The target is PcoR, a transcriptional regulatory protein from Gammaproteobacteria. The site is a patch formed by two helices and nearby loops, with exposed hydrophobic side chains bordered by polar and charged ones.

Target sequence: MQRILIVEDEQKTGRYLQQGLVEEGYQADLFNNGRDGLGAASKGQYDLIILDVMLPFLDGWQIISALRESGHEEPVLFLTAKDNVRDKVKGLELGADDYLIKPFDFTELVARVRTYCAGHARRPQQSAPSPI

Starting binder, a 91-residue minibinder: SEEEEEEELSEEEMEELLEEAYNFFSEYLRELVEDDGVDIDDVMDVLEDIYLEMRDIAKNSEGYEEFMERLNKLKVKYLVIMMKMENARNQ

This is the structural model for those sequences.
């Protein structure tokens, strides 16, 4: 019953992710461009968003920025071809929860999905902790 | 030598990126009018704001990094505005 949004412009990769997650018992909605993905994320309630960084025109960084500025706090798992410090710092500053480097093993993806869907699904509205 | 991976954009490439962005937003706003019933006058005001800001980016950005930073910020800014316009119709 947990819902996952997938935004991935490469059809083979997107179908692979969607079909695999459905077999694992998730509802997985796949969009092949950032605009439609952003629209779905803004209207639906997803337990996790899997978001390719490299999308034509509207990249993953821009999508998470728009979602966070609009008050959406769903966990985000980035898919990236780059393993460099600059991109990791940028993603953390924008509120990403984790990354996977392409190519990745599907079992590694599923492990992360289970972690973030379980955590998000059980978290009601949460205030920032008070510093002491 | 590889120090140069300086990502310079020609004026033609910058114009193509701006045109791509403008076309994206004009299509999005057209769909808001057609599919969500958003007031066309509000859409035309947003389009004019986008055009003027893009013109400023083209005219006043100093180099590739500033151009891309300003263009990317513009994209996020107007995506948020359009999401708000879309959601107001549902409220």
């Amino acid at each position: 019953m947990q819902r996952i949004l997938i935004v991935e412009d490469e059809q083979k990769t997107g179908r692979y992710l969607q079909q695999g997650l459905v077999e694992e018992g998730y509802q997985a909605d796949l969009f092949n461009n950032g605009r439609d993905g952003l629209g779905a994320a803004s209207k639906g309630q997803y337990d996790l968003i899997i978001l390719d960084v490299m999308l034509p025109f509207l990249d993953g960084w821009q999508i998470i920025s728009a979602l966070r500025e609009s008050g959406h706090e769903e966990p985000v798992l980035f898919l990236t071809a780059k393993d460099n410090v600059r991109d990791k710092v940028k993603g953390l500053e924008l509120g990403a929860d984790d990354y996977l480097i392409k190519p990745f093993d599907f079992t590694e993806l599923v492990a992360r999905v289970r972690t973030y869907c379980a955590g998000h699904a059980r978290r009601p509205q949460q205030s920032a902790p008070s510093p002491i | 030598s590889e120090e140069e991976e300086e990502e310079e954009l020609s004026e033609e490439e910058m114009e193509e990126l701006l045109e791509e962005a403008y076309n994206f937003f004009s299509e999005y706003l057209r769909e808001l009018v057609e599919d969500d019933g958003v007031d066309i006058d509000d859409v035309m005001d947003v389009l004019e704001d986008i055009y003027l800001e893009m013109r400023d980016i083209a005219k006043n950005s100093e180099g590739y990094e500033e151009f891309m930073e300003r263009l990317n910020k513009l994209k996020v800014k107007y995506l948020v505005i359009m999401m708000k316009m879309e959601n107001a119709r549902n409220q």

All the complexes here are models, and the binding outcomes are predicted from them rather than measured.

At the start, the binder's helix 1 gathers Glu20, Ala21 and Phe24 around the target's Phe57, while its Tyr28 and Glu31 meet the target's Arg35. Helix 3 runs across the target's Leu38, Leu58, Gln62 and Ala66 and reaches Lys43. Each step mutates the best design so far, which I call the template.

Step 1 is Asn72Ser, and its predicted binding is judged better than the starting design's. Both side chains hydrogen-bond to the target's Gln62 from helix 3, so the contacts don't explain the gain. Serine may simply make that bond with less bulk. Ser72 goes into the template.

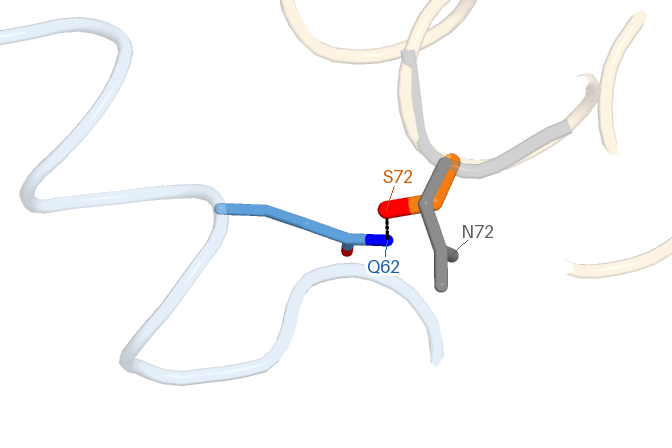
Asn72Ser beside the target's Gln62, with the old side chain in gray, the new one in orange and target residues in blue. In every panel, a dashed line is a polar contact in that particular model; the description keeps to bonds found in a majority of the models.

Step 2, Ser72Glu, ranks far below the template for predicted binding. Glutamate still lies against the target's Gln62 but loses the hydrogen bond. It gains a salt bridge to the target's Lys90 while coming close to the target's negative Asp59. The lost bond and the repulsion plausibly outweigh the new pairing, and Ser72 stays.

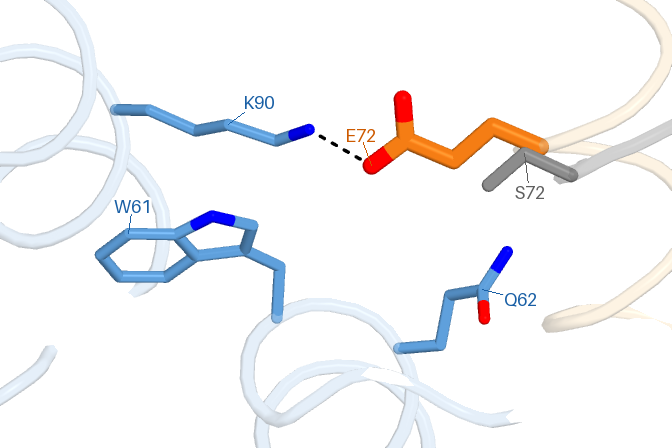
Ser72Glu with the target's Trp61, Gln62 and Lys90.

With Met83Phe + Asn87Glu in step 3, the binder is expected to grip more loosely than the template. On helix 3, Met83 rests on the target's Leu38, and phenylalanine extends that to Ser42 and Ser70. Position 87 goes from grazing the target's Ser42 to grazing His72. The added contact brings no benefit, but we can't tell whether the rigid ring or the new charge is responsible. Neither is kept.

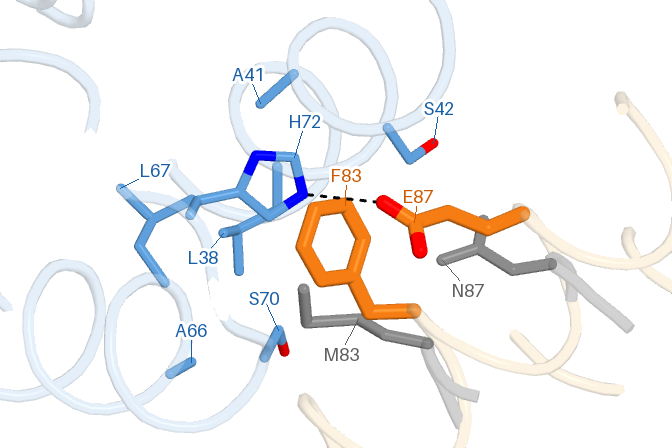
Met83Phe + Asn87Glu with target residues including Leu38, Ser42, Ser70 and His72.

Put in Ala21Tyr for step 4, and predicted affinity falls sharply. Ala21 sits against the target's Phe57, and with tyrosine there the binder has no reliable modeled placement. My reading is that this spot has room for a methyl group but not a ring. Alanine stays.

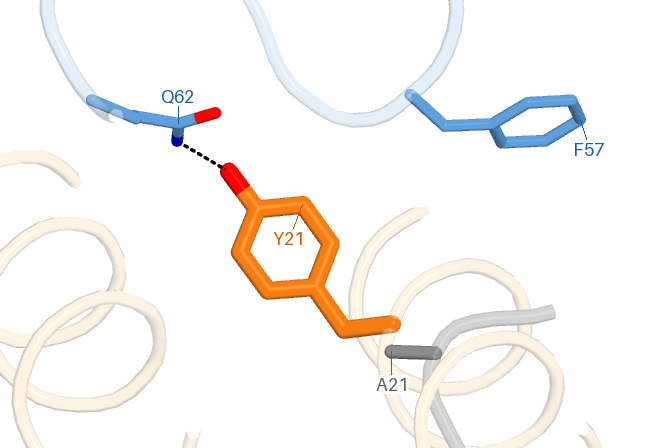
Ala21Tyr near the target's Phe57 and Gln62.

For Phe24Glu + Glu86Ile, step 5, modeled binding deteriorates badly. In the template, Phe24 lies against the target's Arg35, Phe57 and Leu58, and Glu86 forms a salt bridge with Lys43. The variant yields no trustworthy complex. Putting a charge into a hydrophobic cluster is the likelier cause, though this pair alone can't establish that. The template is unchanged.

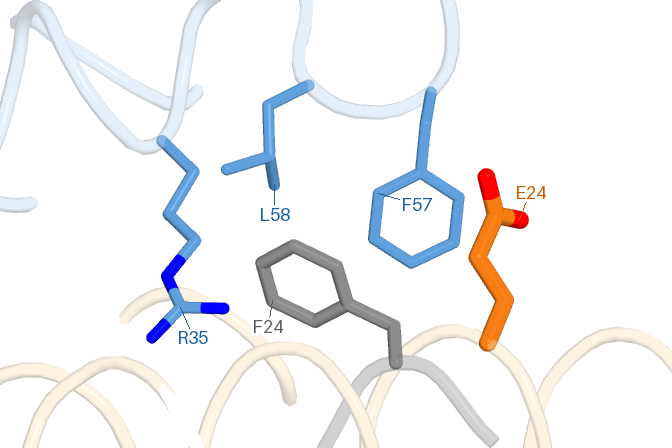
Phe24Glu, laid onto the earlier design's pose, with the target's Arg35, Phe57 and Leu58.

In step 6, Glu20Phe + Glu31Gln is expected to lower affinity a great deal. Phe20 contacts the target's Phe57, as Glu20 did, while Gln31 turns the salt bridge with the target's Arg35 into a hydrogen bond. Losing the charge pairing could explain the drop, although the new phenylalanine may contribute. Both glutamates stay.

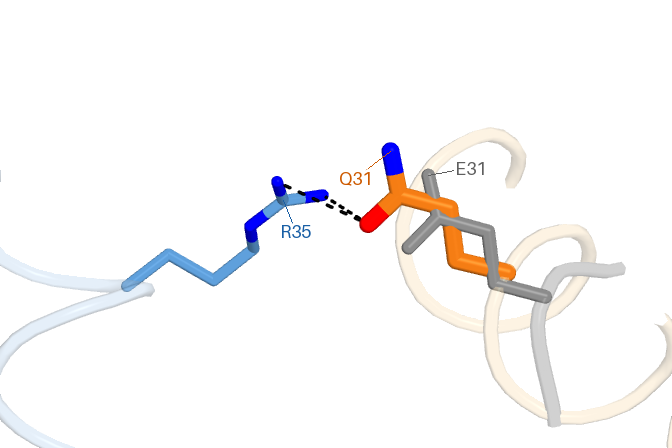
Glu31Gln facing the target's Arg35.

Step 7 is Lys75Arg + Asn87Gln, and its predicted binding is judged far worse than the template's. Lys75, on helix 3, lays its chain against the target's Phe57 and Leu58 and hydrogen-bonds to the Phe57 backbone, whereas Asn87 only brushes Ser42. The variant can't be placed with confidence. I suspect arginine's broad tip fits poorly despite the conserved charge, but the mutations aren't separated. Both are dropped.

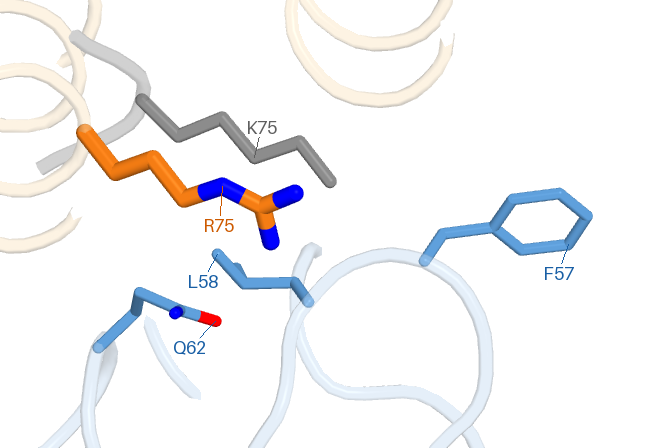
Lys75Arg with the target's Phe57, Leu58 and Gln62.

Against the template, step 8's Lys75Trp + Glu86Asp ranks much lower for predicted binding. Again there is no dependable pose. Tryptophan is bulky and lacks the flexible amine that reaches the target's Phe57 backbone, and aspartate may be too short for Glu86's salt bridge to Lys43. Both variants that replace Lys75 lose their pose, which suggests the lysine matters, though each has a second mutation. The template stands.

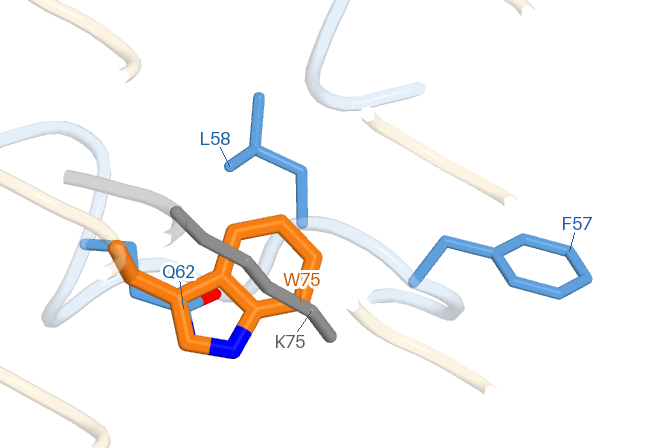
Lys75Trp with the target's Phe57, Leu58 and Gln62.

Once Val80Met + Asn87His is made in step 9, the modeled grip is much looser than the template's. Val80, on helix 3, sits on the target's Ala66, and methionine reaches Glu69 as well. His87 gives up asparagine's faint touch on Ser42 and finds no lasting partner. These small contact changes don't account for so large a loss, and neither mutation is kept.

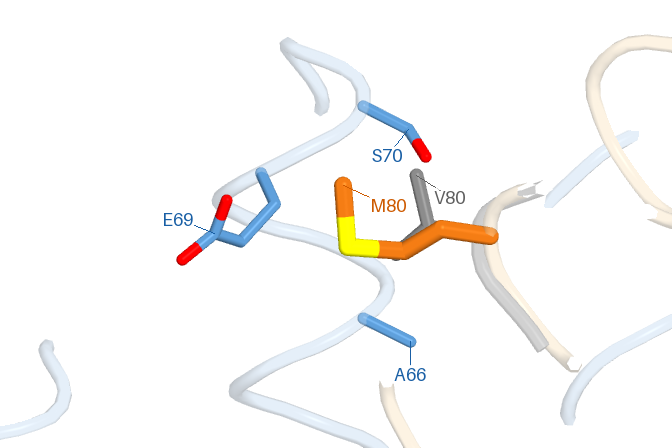
Val80Met with the target's Ala66, Glu69 and Ser70.

When you introduce Glu27Asp + Tyr28Trp in step 10, predicted affinity rises. On helix 1, Trp28 takes over tyrosine's contact with the target's Arg35, while Asp27 loses glutamate's marginal one. The binder's Asn87 also picks up a hydrogen bond to the target's Ser42. A larger aromatic face should suit arginine's flat, charged end, but the credit belongs to the pair. Both enter the template.

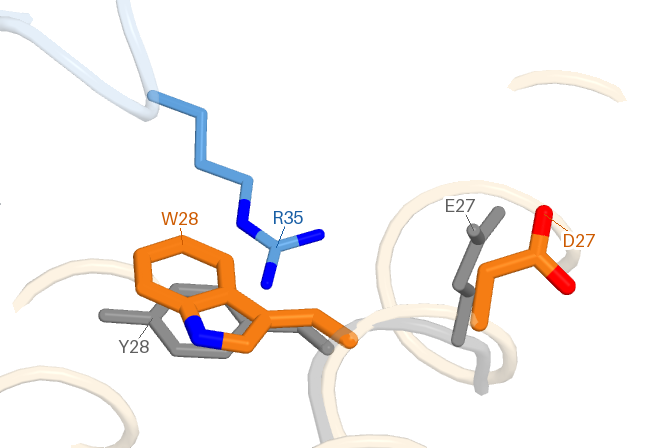
Tyr28Trp + Glu27Asp beside the target's Arg35.

For step 11's Phe24Ile + Met83Val, predicted binding deteriorates. Ile24 keeps the target's Phe57 but no longer reaches Arg35 or Leu58, and Val83 keeps Leu38 while trading Ser70 for Ser42. The binder's Glu20 also leaves Phe57, and Asn87 loses its hydrogen bond. Both replacements are hydrophobic but shorter, so reach seems to matter at one or both positions. Phe24 and Met83 remain.

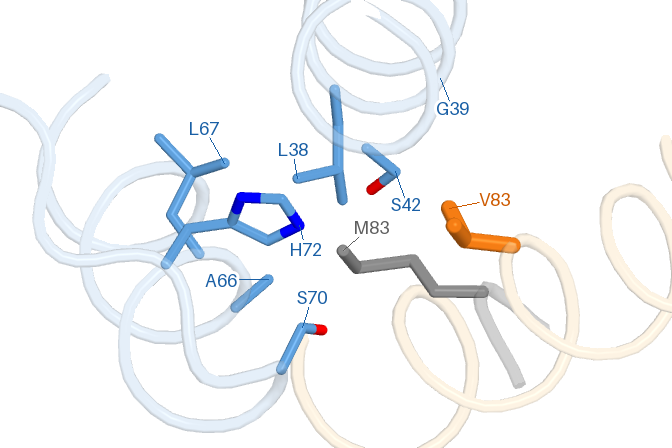
Met83Val with target residues including Leu38, Ser42 and Ser70.

Step 12, Glu86Ile alone, is expected to raise affinity. In this template Glu86 makes only glancing contact with the target's Lys43, whereas isoleucine settles against both Ser42 and Lys43. Elsewhere, the binder's Met83 gains the target's Leu67 and its Asn90 gains Lys43, though Asn87's hydrogen bond goes. Nonpolar packing apparently serves better here than a loosely engaged charge, which also points to Phe24Glu as the problem in step 5. Ile86 is carried forward.

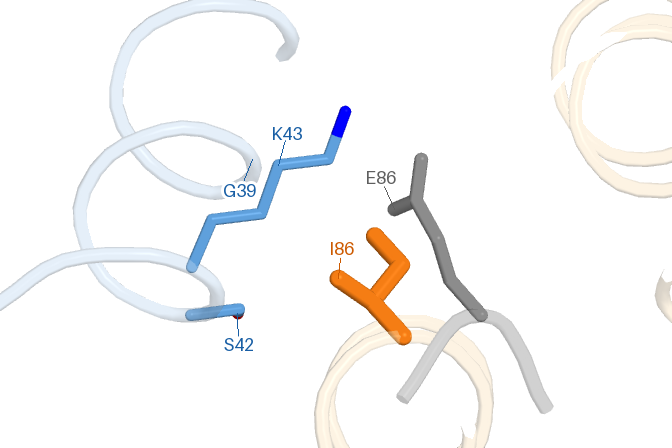
Glu86Ile with the target's Gly39, Ser42 and Lys43.

Step 13 is Leu79Gln, and its modeled binding is judged far worse than the template's. Leu79 sits in the middle of helix 3's contact face, among the target's Leu38, Leu58 and Ala66. With glutamine, no convincing complex emerges, probably because an amide is costly to bury where it has few hydrogen-bond partners. Leucine stays.

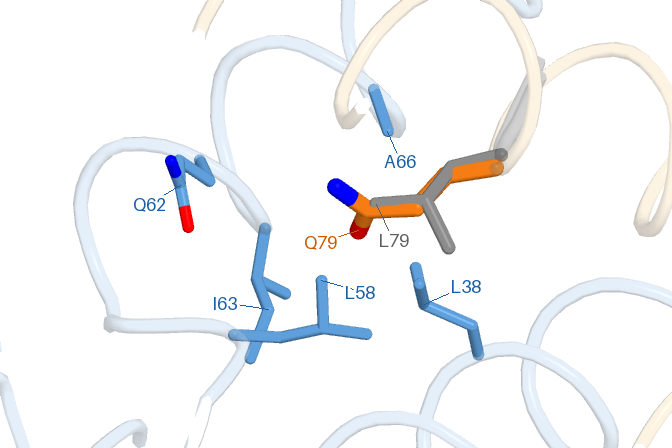
Leu79Gln among target residues including Leu38, Leu58 and Ala66.

Compared with the template, Asp36Glu + Asn87Lys in step 14 ranks higher for predicted binding. Glu36, on helix 1, keeps the salt bridge that aspartate makes with the target's Lys43. Where Asn87 hardly meets the target's Ser42, lysine lies along Ser42 and His72 and hydrogen-bonds to His72 and the Ser70 backbone. Those new contacts make lysine the tempting explanation, but it isn't tested alone. Both join the template.

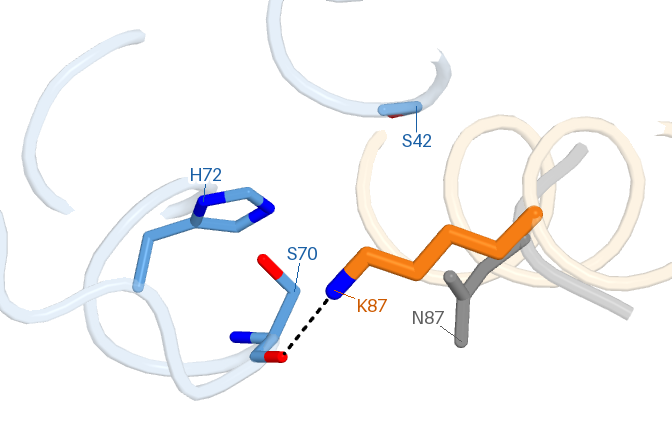
Asn87Lys with the target's Ser42, Ser70 and His72.

With Glu53Asp in step 15, the binder is expected to hold on about as tightly as the template. Position 53 is on helix 2, and neither side chain has a persistent contact with the target, so shortening it plausibly changes little. The template keeps Glu53.

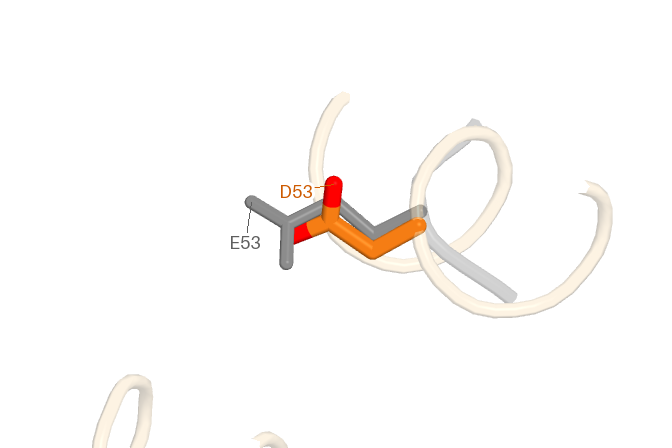
Glu53Asp, with no target residue close enough to draw.

Put in Glu16Ala for step 16, and predicted affinity holds roughly level. Neither residue at this helix 1 position steadily engages the target. The binder's Lys75 picks up contact with the target's Leu58, to no evident advantage, and Glu16 stays.

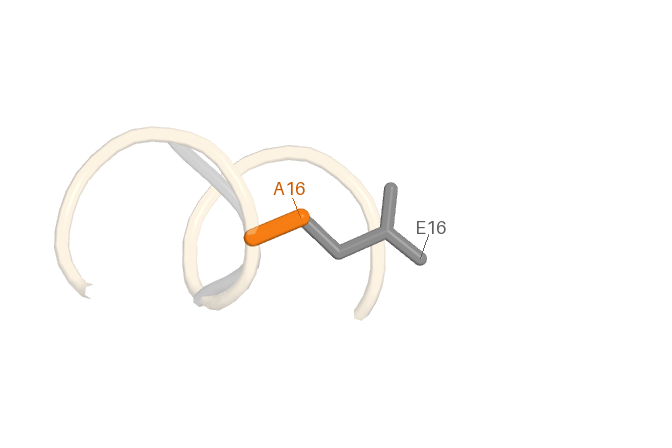
Glu16Ala, with no target residue near enough to show.

The best design overall is the template from step 14, carrying Glu27Asp + Tyr28Trp + Asp36Glu + Asn72Ser + Glu86Ile + Asn87Lys. Its predicted binding is far better than the starting design's, and its interface is modeled with confidence.

Final sequence: SEEEEEEELSEEEMEELLEEAYNFFSDWLRELVEDEGVDIDDVMDVLEDIYLEMRDIAKNSEGYEEFMERLSKLKVKYLVIMMKMIKARNQ

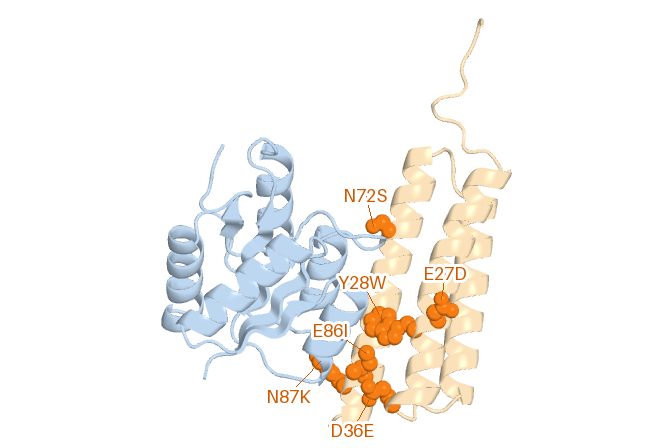
The final complex, with the target in pale blue, the binder in pale orange and side chains that differ from the start as orange spheres.

So what does this target want? The predictions favor a closely fitted hydrophobic center on the binder: a small Ala21 and an aromatic Phe24 at the target's Phe57, Leu79 among Leu38, Leu58 and Ala66, and Val80 and Met83 alongside. Around it, they favor Trp28 and Glu31 at the target's Arg35, Lys75 at the Phe57 backbone, and a small, neutral Ser72 bonding to Gln62. At the edge, they favor an acidic residue at 36 and a nonpolar Ile86 for the target's Lys43, with a long Lys87 reaching Ser70 and His72. Several of these preferences rest on paired mutations and are correspondingly less certain.

The models argue against a bulky ring at binder position 21, a negative charge at 72 and a polar side chain at 79. More tentatively, they discourage charging or shortening Phe24, replacing Lys75 and neutralizing Glu31. Extra contact alone doesn't ensure better predicted binding, and the mutations tried away from the interface, at 16 and 53, make little difference.